Mutations in a minibinder against the ribonuclease P protein component

The target is the ribonuclease P protein component from Erysipelotrichia.

Target sequence: MRKSEDFHRIIHASRFVKNQLFVVYFQPNDLNAVRVGISIPKKIGIAVTRNKIKRQIKAILRETLDVSTSIDYVIVPKHNYNVEEFNKSHDALKGLLEKIGDHNFEKIN

Starting binder sequence: QSLREIVREKLPKLEAAKSAEEAVAIFMALNRELMRVAGPEEDGGIRPAVMDADTLGDDYDEATQIFLRIVDSQ

Predicted complex (target, then binder):
């Protein structure tokens, strides 16, 4: 057991962050690029609502996601997501993304 | 291999997951494979792949629900 295994476990345990509206999963990649998946559960709403949620999340990502890194993200809105409360959704997702970016998880020791 | 076959291959493994760490790894691996096969999309900045039952079938939605149940219980 070495520091690298403890560091790896900390990184693995931090590979998702969540709050009341989102779970965000992230993992380093070797692509020299950011890739994003948006996973939309069926029970979050009917098709019109799911399409609006997709557009809202894409808009938040364009504004807040740091694309200069080499990280894969998967973003899952929870079923209590409310399309009528965009500012709440924006702040919730932005906060999780900034937490990932600001922490520099590879320095956790 | 089709997108739906990829989901069918991973779903039983996700159903068997016993911890958040295992569920994250399996669900992330599934989604990374789907993003690779589906290819990119819009502008040169962010190119989100949208994954849902409309594209990937009900098995994908089941995978998402199992995963959320496990992770959200942490």
């Amino acid at each position: 057991m070495r520091k690298s295994e403890d560091f790896h476990r900390i990184i693995h345990a931090s590979r998702f962050v969540k709050n009341q509206l989102f779970v965000v999963y992230f993992q380093p990649n070797d692509l020299n690029a950011v890739r994003v998946g948006i996973s939309i559960p069926k029970k979050i709403g009917i098709a019109v609502t799911r399409n609006k949620i997709k557009r809202q999340i894409k808009a938040i990502l364009r504004e807040t996601l740091d694309v200069s890194t080499s990280i894969d993200y998967v973003i899952v809105p929870k079923h209590n997501y409310n399309v009528e409360e965009f500012n709440k959704s924006h702040d919730a997702l932005k906060g999780l993304l900034e937490k990932i970016g600001d922490h520099n998880f590879e320095k956790i020791n | 291999q089709s997108l739906r076959e990829i989901v069918r291959e991973k779903l039983p493994k996700l159903e068997a997951a016993k911890s958040a760490e295992e569920a994250v790894a399996i669900f992330m691996a599934l989604n990374r494979e789907l993003m690779r096969v589906a290819g990119p999309e819009e502008d040169g900045g962010i190119r989100p792949a949208v994954m849902d039952a409309d594209t990937l079938g009900d098995d994908y939605d089941e995978a998402t629900q199992i995963f959320l149940r496990i992770v959200d219980s942490q």

All structures here are predicted, and every binding outcome is computed from their interfaces rather than measured.

The first mutant is E42D, in strand 1 of the binder, where E42 has no stable contact with the target. Predicted binding is on par with that of the starting design, which remains the parent. The shorter D42 finds no steady partner either, probably explaining the indifference.

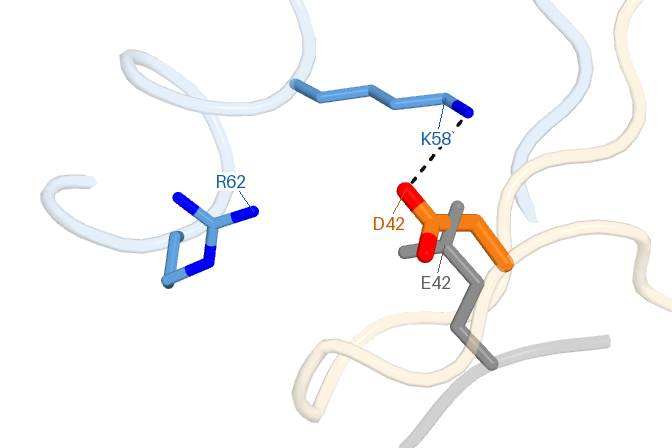
E42D near target K58 and R62, with the old side chain gray, the new one orange and target residues blue. Throughout, dashed lines are the polar contacts of just the one model drawn; the description keeps to bonds found in a majority of the models.

F67V shrinks a helix 3 side chain that rests on target Y25. The mutation is predicted to favor binding, and the mutant becomes the parent. V67 still touches Y25, and binder V71 now reaches it too. The smaller side chain may let the helix settle more snugly around the tyrosine.

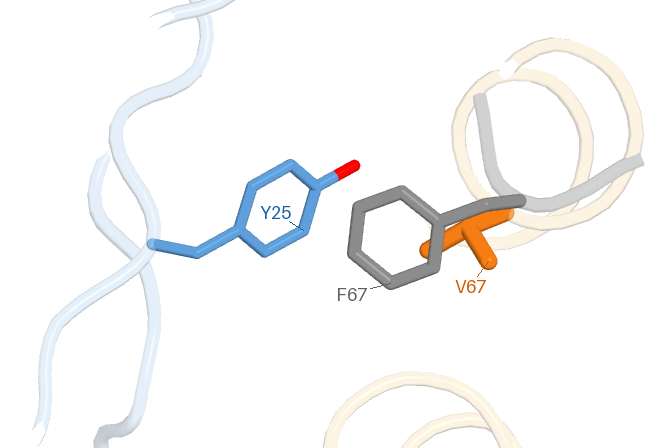
F67V with target Y25.

V24L+R32Y alters helix 2. Binder V24 contacts target R15, F16 and Y25, while R32 hydrogen-bonds to target Q27 and the P28 backbone and forms a salt bridge with target D72. Modelled binding drops, and the parent stays. L24 trades F16 for S14, and Y32 only lies against target R35. Losing the arginine's polar network is a plausible cause, though the leucine may contribute.

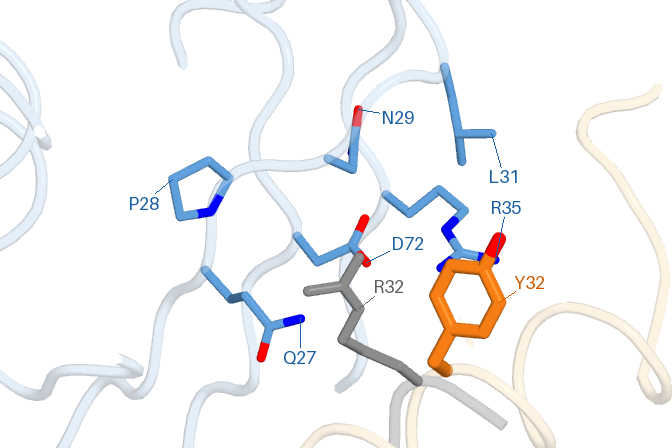
R32Y with target Q27, P28, R35 and D72.

M28V+R32H+V67M changes the same arginine, the valine on target Y25, and binder M28, which spans target Y25, F26, D72 and V74. Introduced into the parent, the set produces a large predicted loss in binding and is discarded. V28 reaches only Y25 and Q27, H32 has a hydrogen bond to D72 in place of the salt bridge, and M67 stays on Y25. Shorter side chains at 28 and 32 probably cover this surface less well.

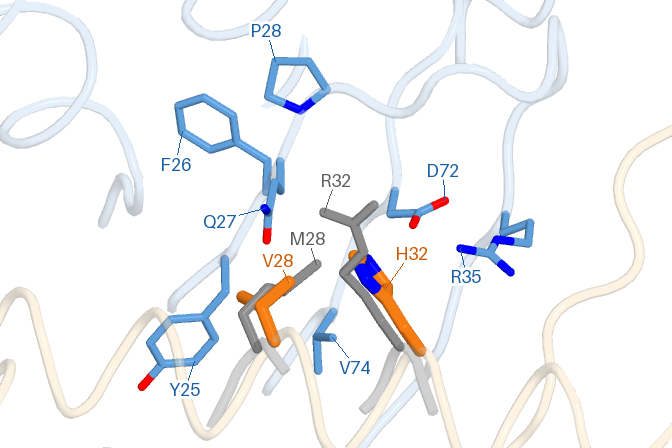
R32H and M28V with target Y25, F26, Q27, D72 and V74.

In A49M+T64V, the binder's strand 2 residue A49 pairs through its backbone with target V36 and I38, and T64 in helix 3 hydrogen-bonds to target S39. With both mutations, binding is expected to go up, making this the new parent. M49 keeps the backbone pairing, V64 exchanges its hydrogen bond for nonpolar contact with target P41, and binder M51 gains target V74. Better hydrophobic packing may be responsible, but neither mutation is tested alone.

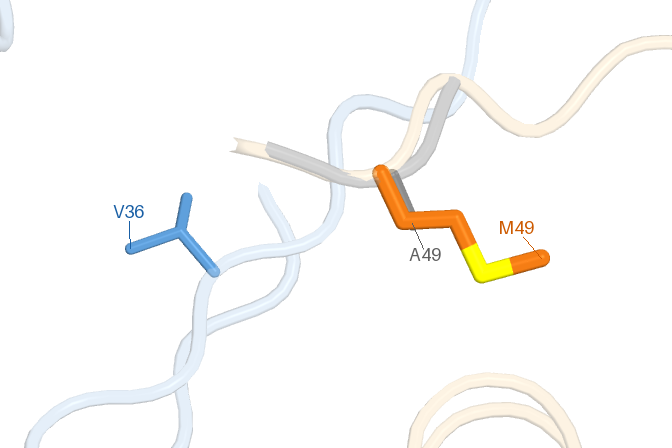
A49M with target V36.

E21L+Y60Q+D61Y replaces binder E21, which has no steady partner, and two helix 3 residues. Y60 lies against and hydrogen-bonds to target S39, and D61 hydrogen-bonds to the backbone of target K42. Predicted binding is greatly reduced, so the parent is kept. L21 makes no lasting contact, and Q60 retains the hydrogen bond without the packing. Y61 reaches target P41 and R50 but loses the K42 backbone bond, while binder M51 unpairs from target I40. The new contacts apparently cannot replace the original fit.

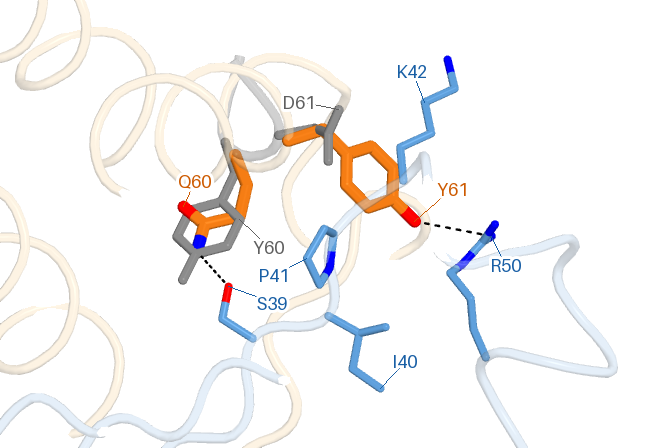
D61Y and Y60Q with target S39, P41, K42 and R50.

I46T puts a small polar residue in strand 2, where the isoleucine touches target V34, V36, L65 and V67. Computed binding matches that of the parent, which is retained. T46 keeps only V36, suggesting that the wider hydrophobic contact here adds little.

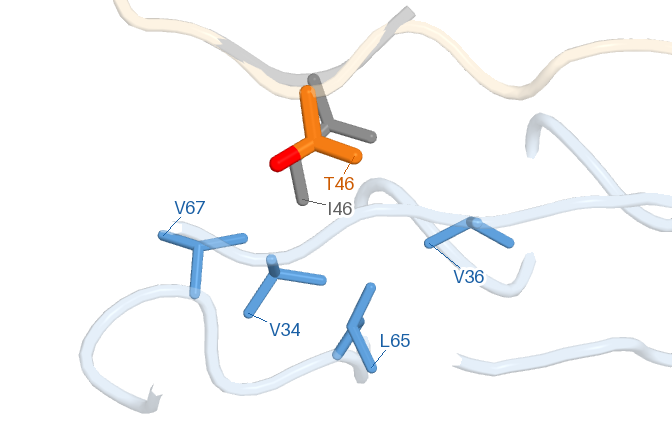
I46T with target V34, V36, L65 and V67.

E21D+F27K+R32K falls in helix 2. Binder E21 has no regular contact, F27 sits on target Y25 and V74, and R32 engages target Q27 and D72. The combination is predicted to be strongly unfavorable and is dropped. The mutant has no reliably modelled binding position, so its contacts cannot be read. Putting a lysine against a hydrophobic patch on a basic target is one possible cause.

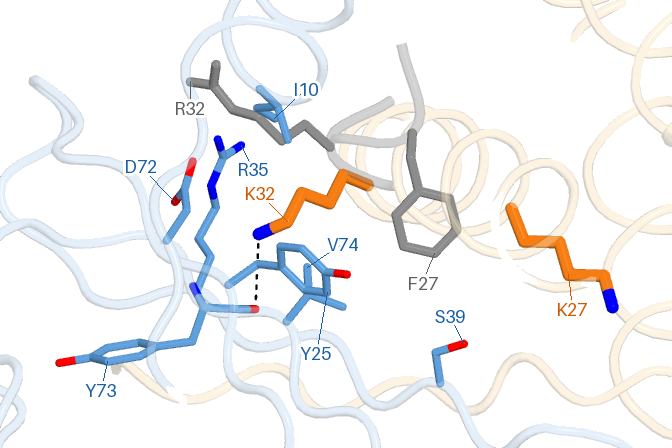
R32K and F27K with target Y25, R35, D72 and V74.

M35V+Q74E changes binder M35, which lies across target R35 and V36 from helix 2, and the terminal Q74, which touches target F16. Predicted binding falls, leaving the parent in place. V35 retains only R35, and E74 leaves F16 and merely grazes target K18. Either loss of packing could account for the result.

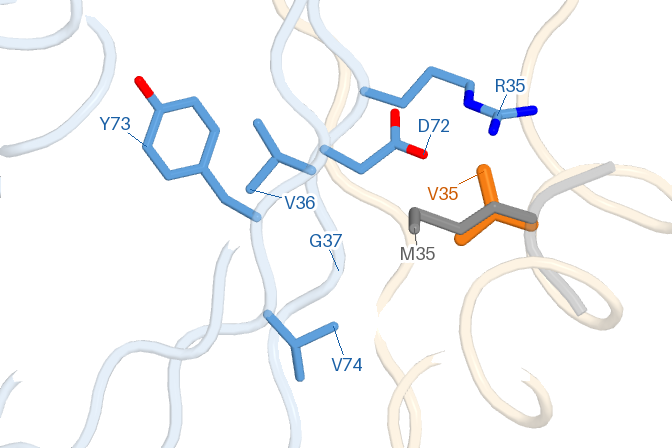
M35V with target R35, V36 and G37.

A25S+M28R+R32S returns to helix 2, where A25 has no steady partner, M28 covers target Y25, F26 and V74, and R32 bridges to target D72. These mutations produce a large loss in modelled binding and are not kept. S25 remains unengaged, S32 hardly reaches the target, and R28 leaves the hydrophobic patch and sits near target R15. Binder V24 also loses target F16 and Y25. Charge repulsion, lost packing and the missing salt bridge probably combine.

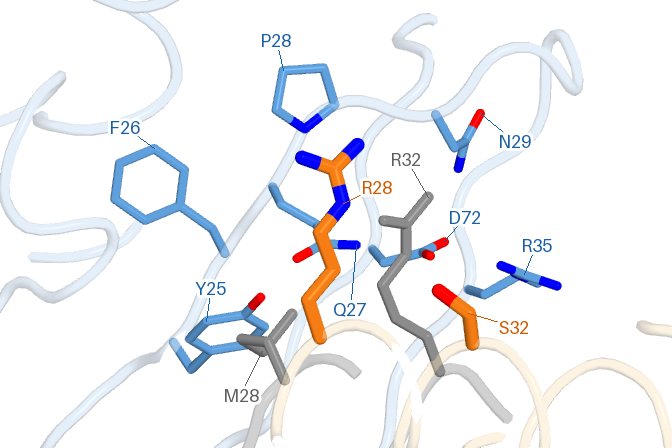
M28R and R32S with target Y25, F26, Q27, R35 and D72.

F27H+V67F changes two binder residues that touch target Y25, with F27 also reaching target V74. Binding is expected to go down sharply, and the parent stands. H27 hydrogen-bonds to Y25 but loses V74, while F67 contacts Y25 and target V23, which binder V71 no longer touches. Phenylalanine at 67 already fared worse than valine, and the more polar ring at 27 may add to the cost.

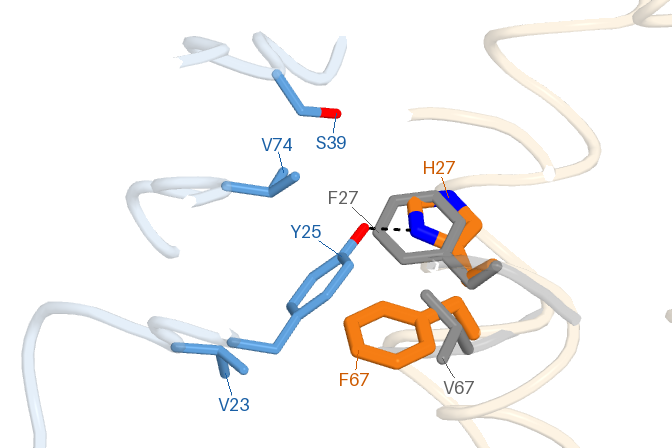
F27H and V67F with target V23, Y25 and V74.

Q65D adds a negative charge to helix 3, where the glutamine only brushes target P41 and K43. Predicted binding is maintained, and the parent is unchanged. D65 forms a salt bridge with K43, but an ion pair at the rim may gain little over the same charges in water.

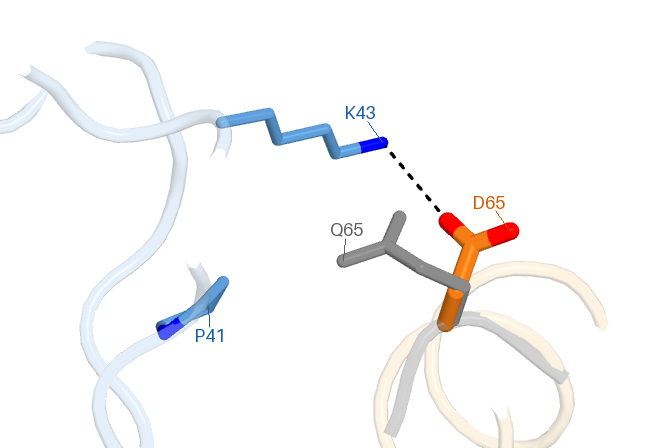
Q65D with target P41 and K43.

D61T changes only the binder aspartate that hydrogen-bonds to the target K42 backbone. Computed binding is far worse than that of the parent, so the mutation is dropped. T61 still touches K42, but the hydrogen bond is gone, and binder A53 loses K42 as well. Both replacements tried at 61 lose this bond, which suggests that the carboxylate anchors this end of the interface.

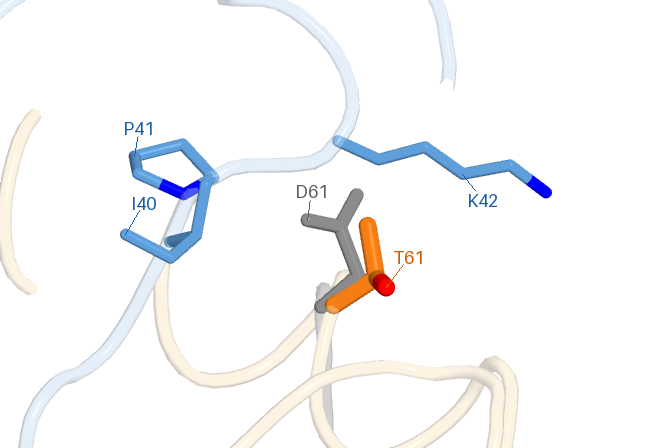
D61T with target I40, P41 and K42.

P40V+P48V+D72E replaces binder P40, a loop residue with no steady contact, P48, which touches target V36 and I38 from strand 2, and D72, which pairs with target K78 from helix 3. The set is predicted to be favorable and becomes the parent. V40 grazes target R35, V48 touches I38, and E72 keeps the K78 salt bridge. Binder D43 gains salt bridges to target K58 and R62, although a few hydrophobic contacts elsewhere disappear. Removing the prolines may free the backbone to bring D43 into reach, but no single mutation can be credited.

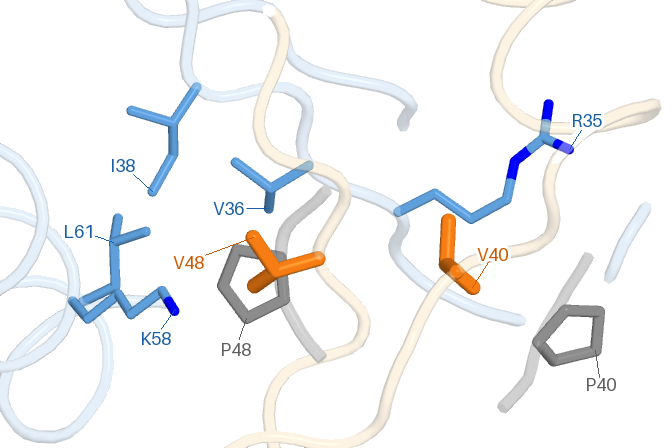
P48V and P40V with target R35, V36, I38 and K58.

V48L+Q65S enlarges the binder valine on target I38 and shortens the glutamine that skims target P41 and K43. Modelled binding stays level, and the parent is kept. L48 shifts to target V36 and K58, S65 has no steady contact, and binder E41 gains a salt bridge to K58. This looks like an exchange of roughly equivalent contacts.

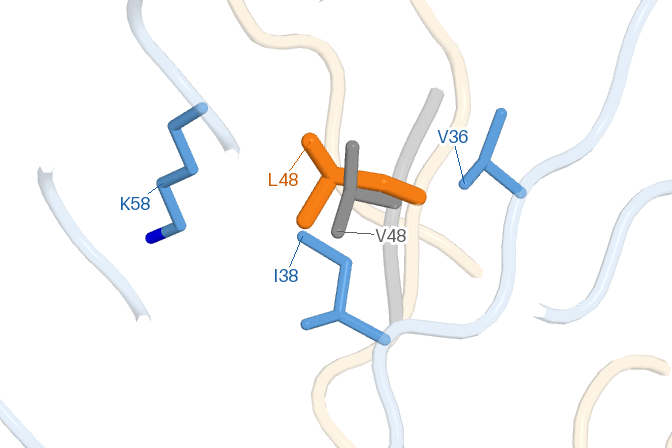
V48L with target V36, I38 and K58.

E21Y+D43E+Q65Y changes two weakly engaged binder residues, E21 and Q65, along with D43, which bridges to target K58 and R62. Together they produce no net change in predicted binding and are not carried forward. Y21 touches target A13, Y65 packs against target P41 and K43, and E43 keeps K58 but loses R62. Gains and losses may cancel, or all may be minor.

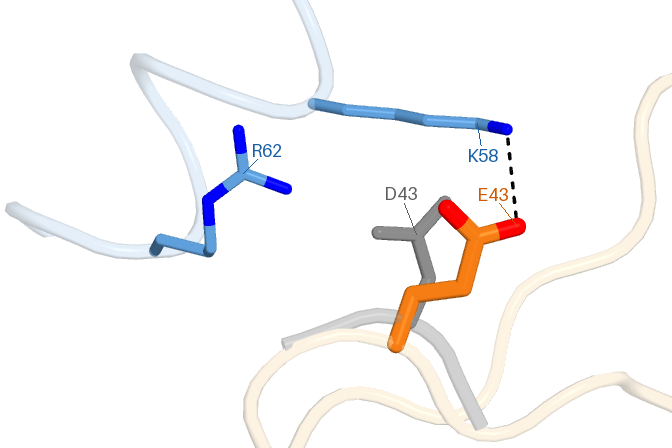
D43E with target K58 and R62.

R47K swaps basic residues in strand 2, where binder R47 pairs through its backbone with target V36. Binding is expected to stay flat, so the parent remains. K47 adds contact with target A33 and R35 and preserves the backbone bond, which probably matters more than the side chain.

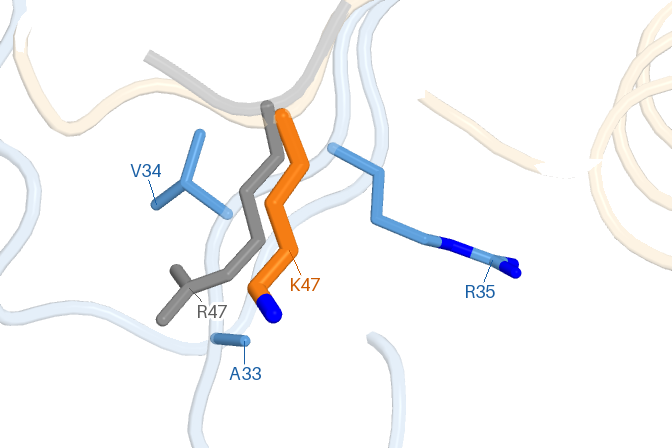
R47K with target A33, V34 and R35.

A25E+V50I+D54E changes binder A25, which barely meets target I11 and S14, V50, which rests on target K54, and the loop residue D54, which pairs with target R50. Predicted binding is maintained, and the parent is retained. E25 only grazes S14, I50 adds target I38 and K58, and E54 keeps the salt bridge. The added packing brings no evident benefit, and the contacts do not show why.

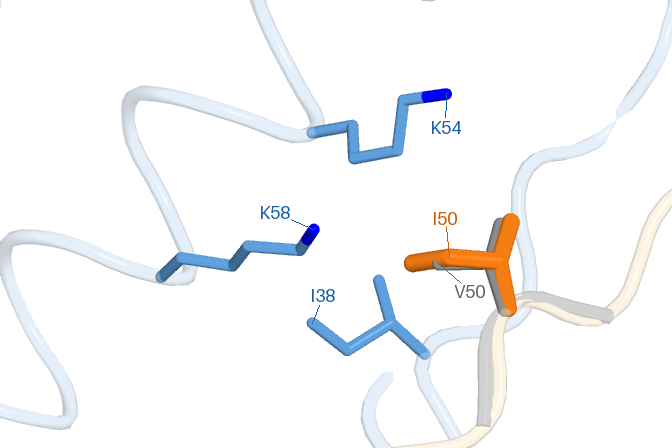
V50I with target I38, K54 and K58.

The best design overall carries P40V+P48V+A49M+T64V+F67V+D72E. Its modelled interface is confident, and it is predicted to bind far better than the starting design.

Final binder sequence: QSLREIVREKLPKLEAAKSAEEAVAIFMALNRELMRVAGVEEDGGIRVMVMDADTLGDDYDEAVQIVLRIVESQ

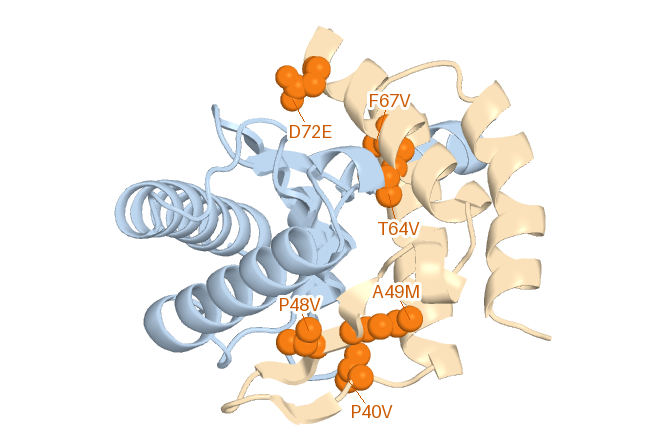
The final complex, with the target pale blue, the binder pale orange and side chains that differ from the start as orange spheres.

The predictions favor a binder that pairs a strand with target V36 and I38, through the backbone of binder positions 47, 49 and 51, and covers target F16, V23, Y25, V74 and V76 with nonpolar side chains. That cover comes from binder V24, F27, M28, V67, L68 and V71, and valine is preferred to phenylalanine at 67. Binder M35 adds packing on target R35, and Y60 sits on target S39.

Among polar contacts, the clearest predicted need is aspartate at binder position 61, bonded to the target K42 backbone. Arginine at 32, facing target Q27 and D72, also looks worth keeping, since every mutant lacking it fares worse, though always with other mutations present. Acidic binder residues 43, 54, 58 and 72 meet the target's lysines and arginines, but an extra salt bridge from 65 brings no predicted gain. Positions 42, 46, 47 and 65 tolerate the single mutations tried. The predictions argue against polar or positive residues at 27 and 28, shorter side chains at 28 and 32, and above all the loss of D61.